The target was a bacterial DUF1330 domain-containing protein.

Target sequence: MEKEILSFETIVGLQVKDEVLYTEYRKAMKPILEQYEGGFRYDFKIQEMLKSETKEPINRVFLIYFKNKESKLNFFADPEYKKVREKYFVPSVESTTQIAEYERFVD

Starting minibinder sequence: HLSRAELKQLYEETLDMINELEMFEYIEAFDMEYRIDKSSKLSEKEKKEAKKKLKKVLEMVKMMIKMLEKLLKMVKEALNQ

Co-folded model of the target and the binder:
Amino acid sequence: MEKEILSFETIVGLQVKDEVLYTEYRKAMKPILEQYEGGFRYDFKIQEMLKSETKEPINRVFLIYFKNKESKLNFFADPEYKKVREKYFVPSVESTTQIAEYERFVD
Amino acid sequence: HLSRAELKQLYEETLDMINELEMFEYIEAFDMEYRIDKSSKLSEKEKKEAKKKLKKVLEMVKMMIKMLEKLLKMVKEALNQ
């Protein structure tokens, strides 16, 4: 009855205020994310918000995954990632929303 | 002295605590700053004070993460004995 963990996943909504700078963030962070066995399963630009649990605007939604919780921890602690986040993410994003987070199991 | 099962449980609980503190730092605190900036009820002085308090909270969160990372390392070393 033991289930095997496939990944640790987070669904995030953003209000991106500078698309060019945010694109630089994604280019810079992608190789670091891959180093920690992470990736994206979905990445959407939002045409229209029809319903939201929160008041914050959201124009981007993505699902980011890691192999496990340890990989996620190590990614966020990485000094090069922290530099990338400060340089590109912080000035390009107006607000953030965590929509969901969960462990995904192999069926 | 903790059993191997207890050490594994402590390791997982410590990971969960670090994840929650990191999500506060990277998501919730970011969102709090947005709400402070957009408030129509706060004066500019009050907005500055609120941001100063948020910065102090973030400094405390960073210290807590550092302490929990040390605990995680100690637990991992104990599991390797």
């Amino acid at each position: 009855m033991e289930k095997e963990i496939l990944s640790f996943e987070t669904i995030v909504g953003l209000q991106v205020k500078d698309e060019v700078l945010y694109t630089e963030y994604r280019k810079a962070m992608k190789p670091i994310l891959e180093q920690y066995e992470g990736g994206f399963r979905y990445d959407f630009k939002i045409q229209e918000m029809l319903k939201s649990e929160t008041k914050e605007p959201i124009n981007r939604v993505f699902l980011i995954y890691f192999k496990n919780k340890e990989s996620k921890l190590n990614f966020f602690a990485d000094p090069e990632y922290k530099k990338v986040r400060e340089k590109y993410f912080v000035p390009s994003v107006e607000s953030t929303t965590q929509i969901a987070e969960y462990e995904r199991f192999v069926d | 002295h903790l059993s191997r099962a207890e050490l594994k449980q402590l390791y997982e609980e410590t990971l969960d605590m670090i994840n929650e503190l990191e999500m506060f730092e990277y998501i919730e605190a970011f969102d709090m700053e947005y709400r402070i900036d957009k408030s129509s009820k706060l004066s500019e002085k009050e907005k500055k004070e609120a941001k100063k308090k948020l910065k102090k909270v973030l400094e405390m969160v960073k210290m807590m993460i550092k302490m929990l990372e040390k605990l995680l390392k100690m637990v991992k070393e104990a599991l390797n004995q």

All structures and changes in binding described here came from computation, not experiment.

## Variant 1: Y11K

Y11K replaced a tyrosine in the binder's first helix that lay against target E70 and hydrogen-bonded to it. Relative to the starting sequence, predicted affinity was lowered, and the substitution was dropped. The variant could not be placed reliably on the target, so its contacts offered no explanation.

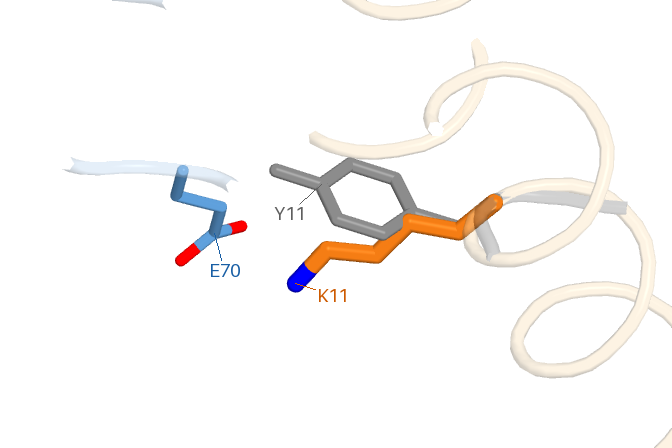
Y11K overlaid on the parent's pose near target E70, with the old side chain gray, the new one orange and target residues blue. Only one of the repeated predictions is pictured each time, with dashes for its possible hydrogen bonds; the text counts only contacts that most of the models share.

## Variant 2: D31N

D31N neutralized a first-helix aspartate that sat against the similarly charged target E56. According to the structural model, it increased binding. N31 still touched E56 and hydrogen-bonded to the backbone of target T96, while binder I27 lost its own bond to T96. Relief of charge repulsion probably contributed. This variant became the parent sequence.

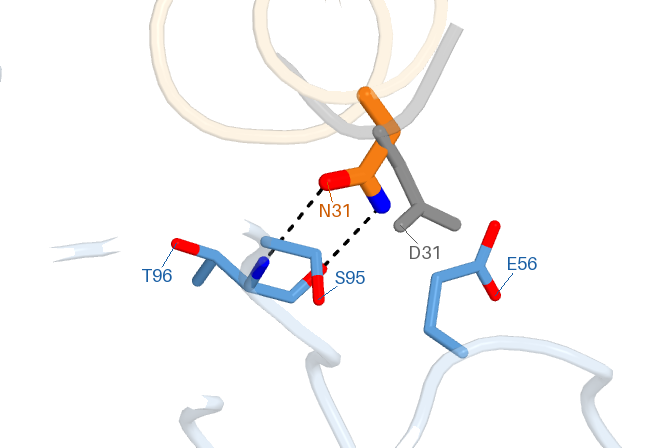
D31N with target E56, S95 and T96.

## Variant 3: D16A

D16, in the binder's first helix, formed a salt bridge with target K69. Following D16A, predicted binding was reduced. Alanine made no lasting contact with the target, suggesting that the charge pair had been useful. D16 was retained.

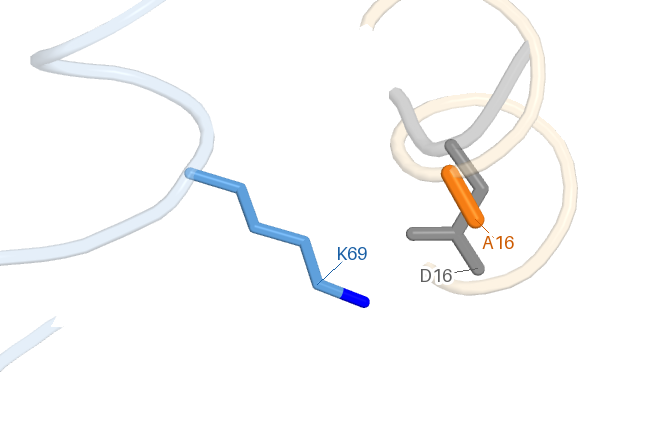
D16A with target K69.

## Variant 4: Y26F

Y26F removed the hydroxyl from a first-helix tyrosine that rested on target F76 and R85, hydrogen-bonding to the F76 backbone and, through its own backbone, to R85. Computed affinity was neither raised nor lowered relative to the parent sequence. F26 instead met target F89 and made a backbone hydrogen bond to target T96, perhaps offsetting the lost contacts. Y26 stayed.

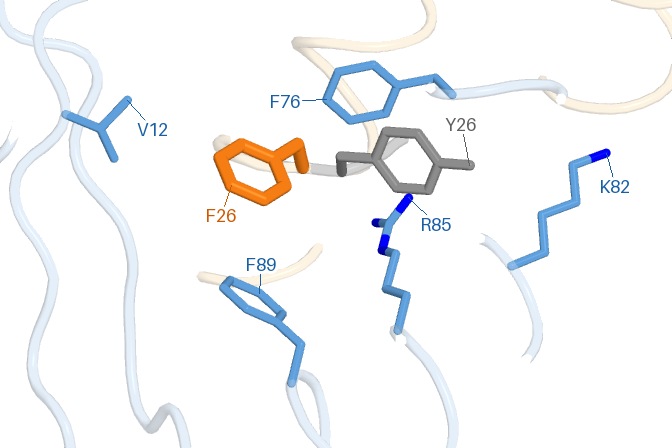
Y26F with target V12, F76, K82, R85 and F89.

## Variant 5: F30H

F30H changed a first-helix ring that lay across target V90, V93, E94 and S95. In the model, binding was essentially unaffected. Histidine kept the valine contacts and hydrogen-bonded to the V93 backbone, which may have compensated for its smaller, more polar surface. The parent sequence kept F30.

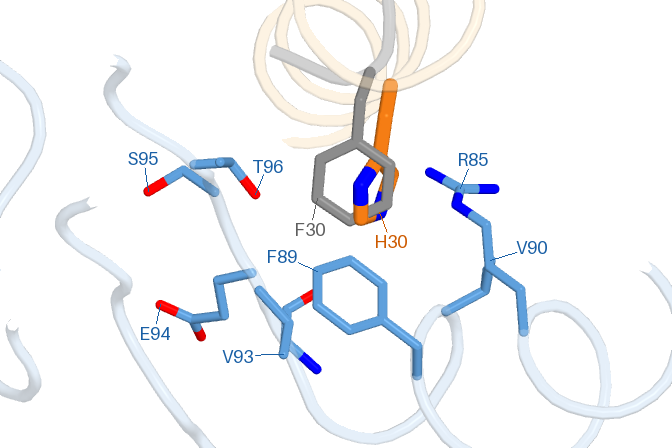
F30H with target R85, F89, V90 and V93 through T96.

## Variant 6: Y34K

Y34, in the binder's first helix, leaned against target E94. Following Y34K, predicted binding was greatly enhanced. Lysine preserved that contact and hydrogen-bonded to the backbones of target V90 and V93, while binder F30 gained contact with target F89. A flexible side chain offering its amine to backbone carbonyls apparently outweighed the like charge of nearby target K17. Y34K was carried forward.

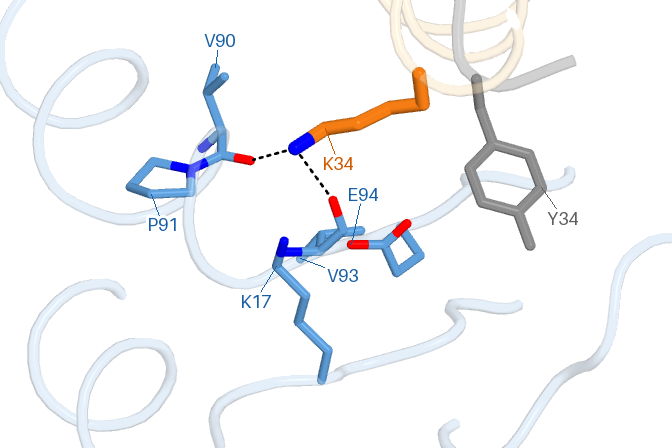
Y34K with target K17, V90, P91, V93 and E94.

## Variant 7: E22Q

E22Q converted a first-helix glutamate touching target L73 into its amide. Relative to the parent sequence, predicted affinity was raised. Q22 hydrogen-bonded to the L73 backbone, and binder K76 came against target E70. The likely advantage was that glutamine can donate a hydrogen bond to a carbonyl, which charged glutamate cannot. E22Q joined the parent sequence.

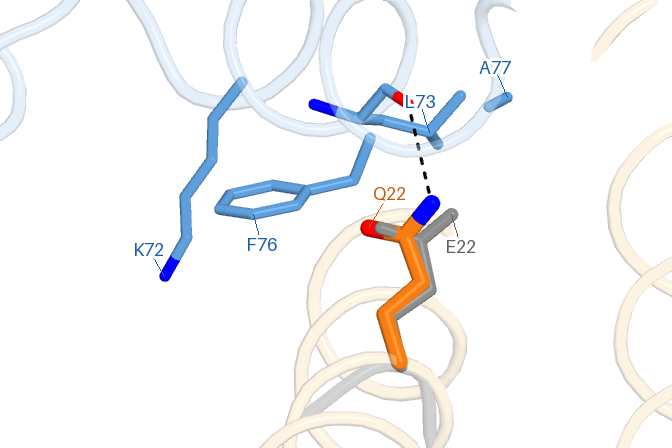
E22Q with target K72, L73, F76 and A77.

## Variant 8: F30W

F30W enlarged the binder ring nestled against target F89, V90, V93 and S95. According to the model, it sharply decreased binding. Tryptophan lost the V90 contact, binder K34 lost its bond to the V90 backbone, and binder N31 left S95. Since the smaller histidine had been tolerated, excess bulk was the likely problem. F30 was retained.

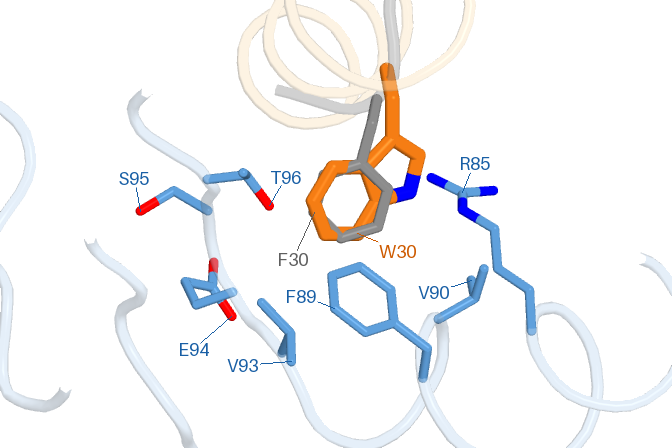
F30W with target R85, F89, V90 and V93 through T96.

## Variant 9: E69F

E69, in the binder's second helix, only grazed target L73 and A77. Following E69F, computed binding was enhanced. Phenylalanine settled onto both, and binder L15 and N19 also gained contact with L73, although binder M23 withdrew from target K72 and F76. The ring probably covered this nonpolar patch better than a carboxylate could. E69F was carried forward.

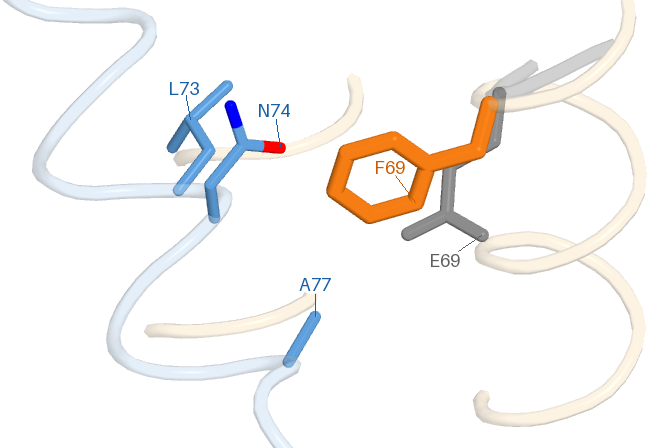
E69F with target L73, N74 and A77.

## Variant 10: M23N

M23N shortened a first-helix side chain that now only brushed target K72, Q98 and E101. Predicted affinity remained about level with that of the parent sequence. Asparagine hydrogen-bonded to Q98, but may simply have exchanged a bond to water for one to the target. The substitution was not adopted.

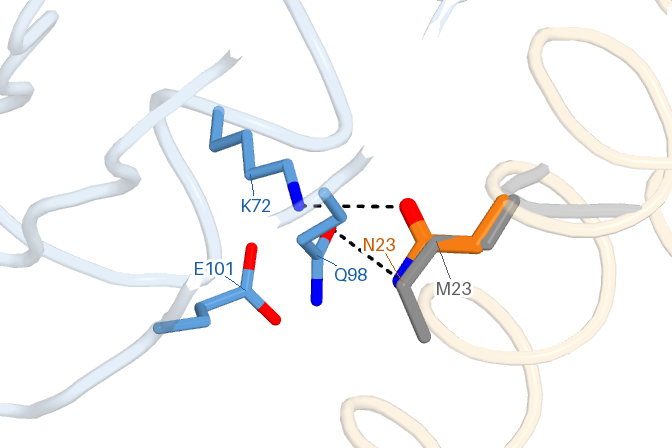
M23N with target K72, Q98 and E101.

## Variant 11: I18R

I18R put a charge where a first-helix isoleucine rested on target L73. In the structural model, it greatly decreased binding. Arginine still reached L73, but binder L15 and F69 both lost that residue, and L15 also lost target K69. The long, charged side chain seemed to disrupt the hydrophobic cluster around L73. I18 stayed.

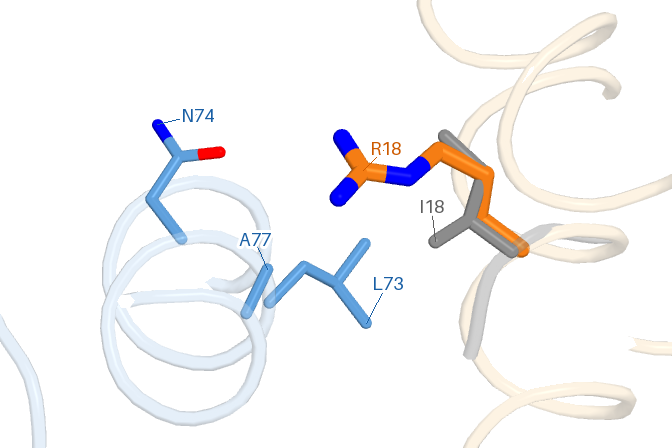
I18R with target L73, N74 and A77.

## Variant 12: M23Y

Binder M23 still made only glancing contact with target K72, Q98 and E101. Following M23Y, predicted binding was essentially unaltered. Tyrosine lay against Q98 and binder E25 formed a salt bridge with target K82, while binder Y26 lost its backbone bond to target R85. These changes may have cancelled out, and M23 was kept.

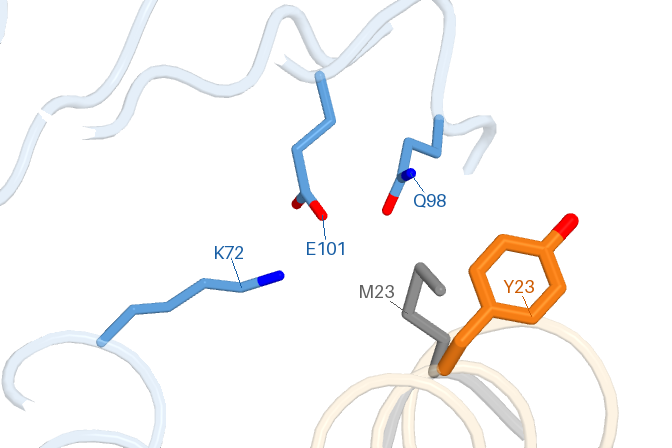
M23Y with target K72, Q98 and E101.

## Variant 13: Y11R

Y11R replaced the binder tyrosine that touched and hydrogen-bonded to target E70. Relative to the parent sequence, modelled affinity was neither raised nor lowered. Arginine found no stable partner, though binder E12 gained a salt bridge with target K69. The tyrosine's contacts appeared dispensable in this background, but Y11 stayed.

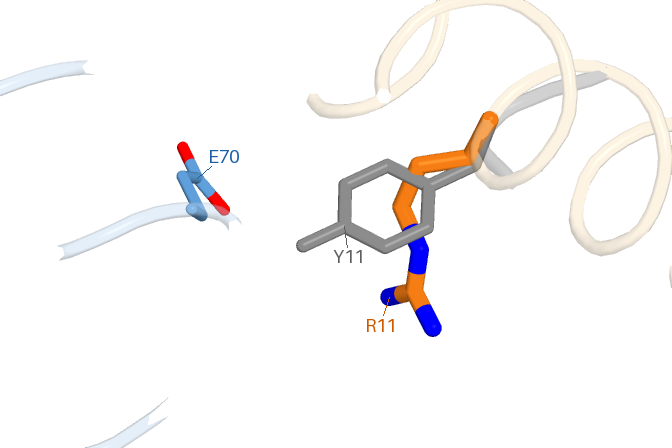
Y11R with target E70.

## Variant 14: K38N

K38N removed a first-helix lysine that formed a salt bridge with target E94. According to the model, this left binding about the same. Asparagine hydrogen-bonded to E94, so one polar interaction plausibly stood in for another. The parent sequence kept K38.

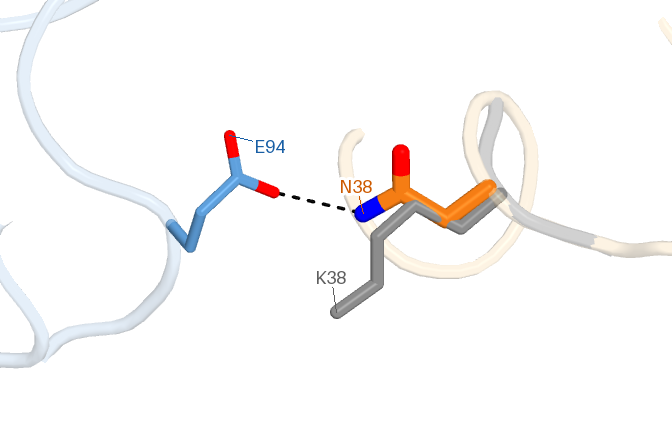
K38N with target E94.

## Variant 15: M17A

M17, in the binder's first helix, had no persistent contact with the target. Following M17A, computed binding was effectively unaltered. Alanine made none either, consistent with a position outside the interface. The substitution was not carried forward.

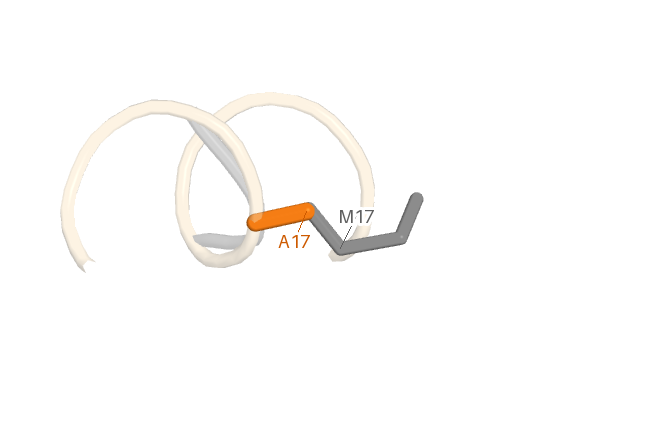
M17A, with no target residue close enough to be drawn.

## Variant 16: K62E

K62E reversed the charge of a second-helix residue that had no regular partner on the target. Predicted affinity was comparable to that of the parent sequence. Glutamate formed a salt bridge with target K82, possibly too exposed to water to add much. K62 was retained.

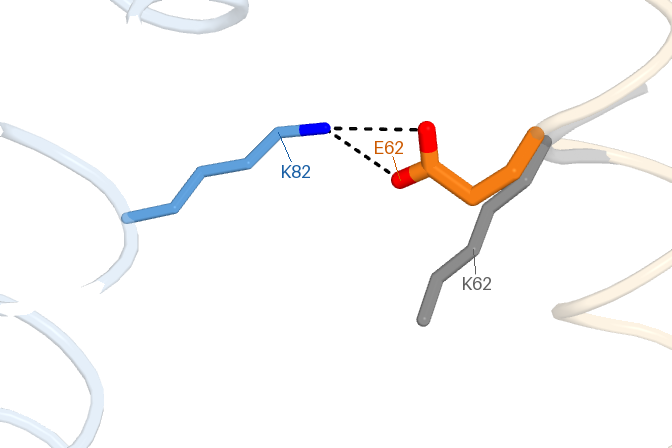
K62E with target K82.

## Variant 17: E12L

E12L removed a first-helix negative charge lying near target E103. In the model, it left binding largely unaffected. Leucine did not engage the target, and any repulsion it relieved had probably been weak. The parent sequence kept E12.

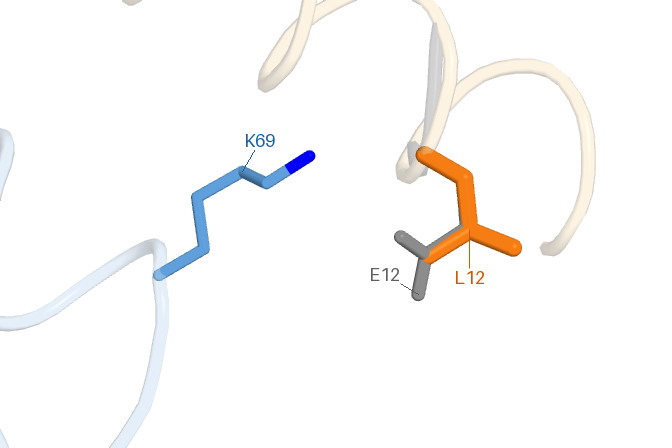
E12L with target K69.

## Variant 18: F69V

F69, in the binder's second helix, covered target L73 and A77. Following F69V, predicted binding was reduced. Valine held neither contact, and binder L15 and N19 also came away from L73. The position therefore seemed to need reach as well as hydrophobicity, and F69 stayed.

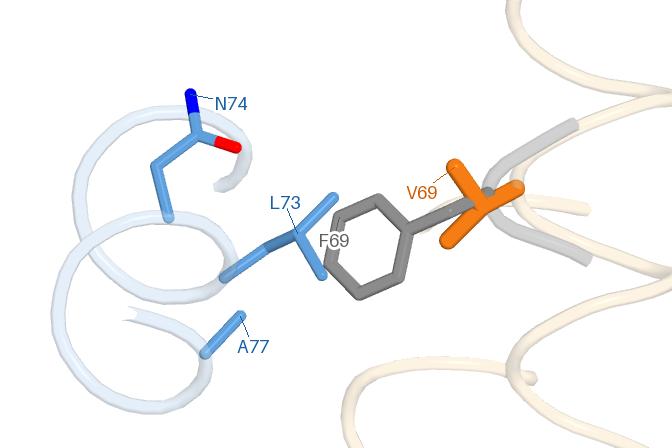
F69V with target L73, N74 and A77.

## Variant 19: Y11K

Y11K was repeated in the current parent sequence, where the tyrosine still touched and hydrogen-bonded to target E70. This time, predicted affinity was neither raised nor lowered. Lysine only skimmed E70, and binder L15 lost contact with target K69. The interface gained since the start may have made the binder less dependent on this tyrosine. Y11 was retained.

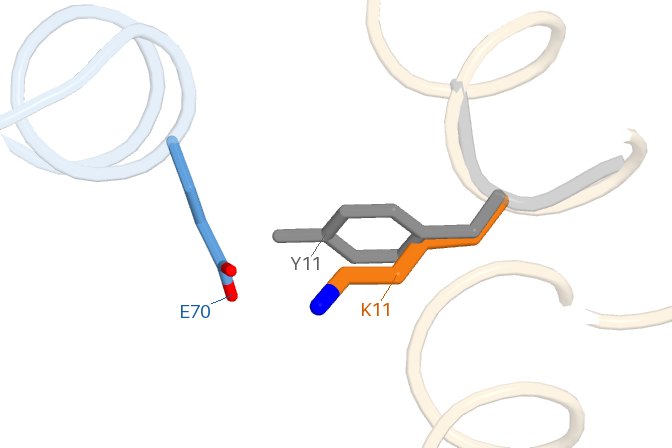
Y11K in the later parent sequence, with target E70.

## The best-ranked design

The best design carried E22Q/D31N/Y34K/E69F. It was predicted to bind far better than the starting sequence, and its interface was modelled with confidence.

Final sequence: HLSRAELKQLYEETLDMINELQMFEYIEAFNMEKRIDKSSKLSEKEKKEAKKKLKKVLEMVKMMIKMLFKLLKMVKEALNQ

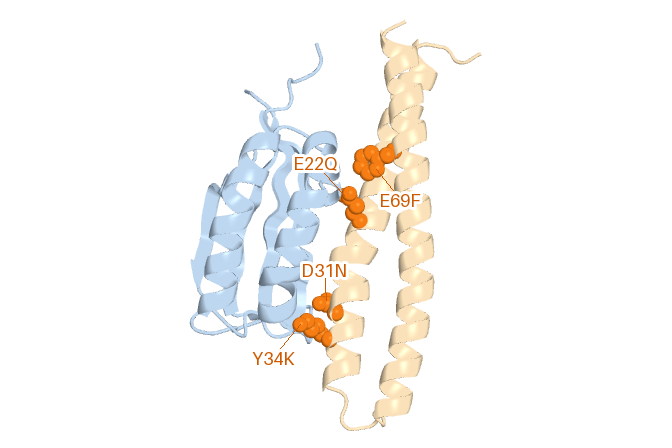
The final complex, with the target pale blue, the binder pale orange and side chains that differ from the start as orange spheres.

## What this target wants from a binder

The predictions favored a hydrophobic cluster around target L73 and A77, built from binder L15, I18 and a large nonpolar side chain at 69. Along target F89 to S95, they favored a ring of moderate size at binder position 30, either phenylalanine or histidine.

They also favored hydrogen-bond donors facing the target's backbone: binder Q22 for target L73, N31 for T96 and, with the largest gain, K34 for V90 and V93. Charge pairs varied in value. The salt bridge from binder D16 to target K69 appeared worth keeping, whereas replacing one at binder position 38 or adding one at 62 made little difference. Binder positions 12, 17, 23 and 26 tolerated the substitutions tried, and position 11 did so only in the improved background.

The choices to avoid, by these predictions, were arginine at binder position 18 and tryptophan at 30 above all, followed by acidic residues at 22, 31 or 69, valine at 69 and alanine at 16.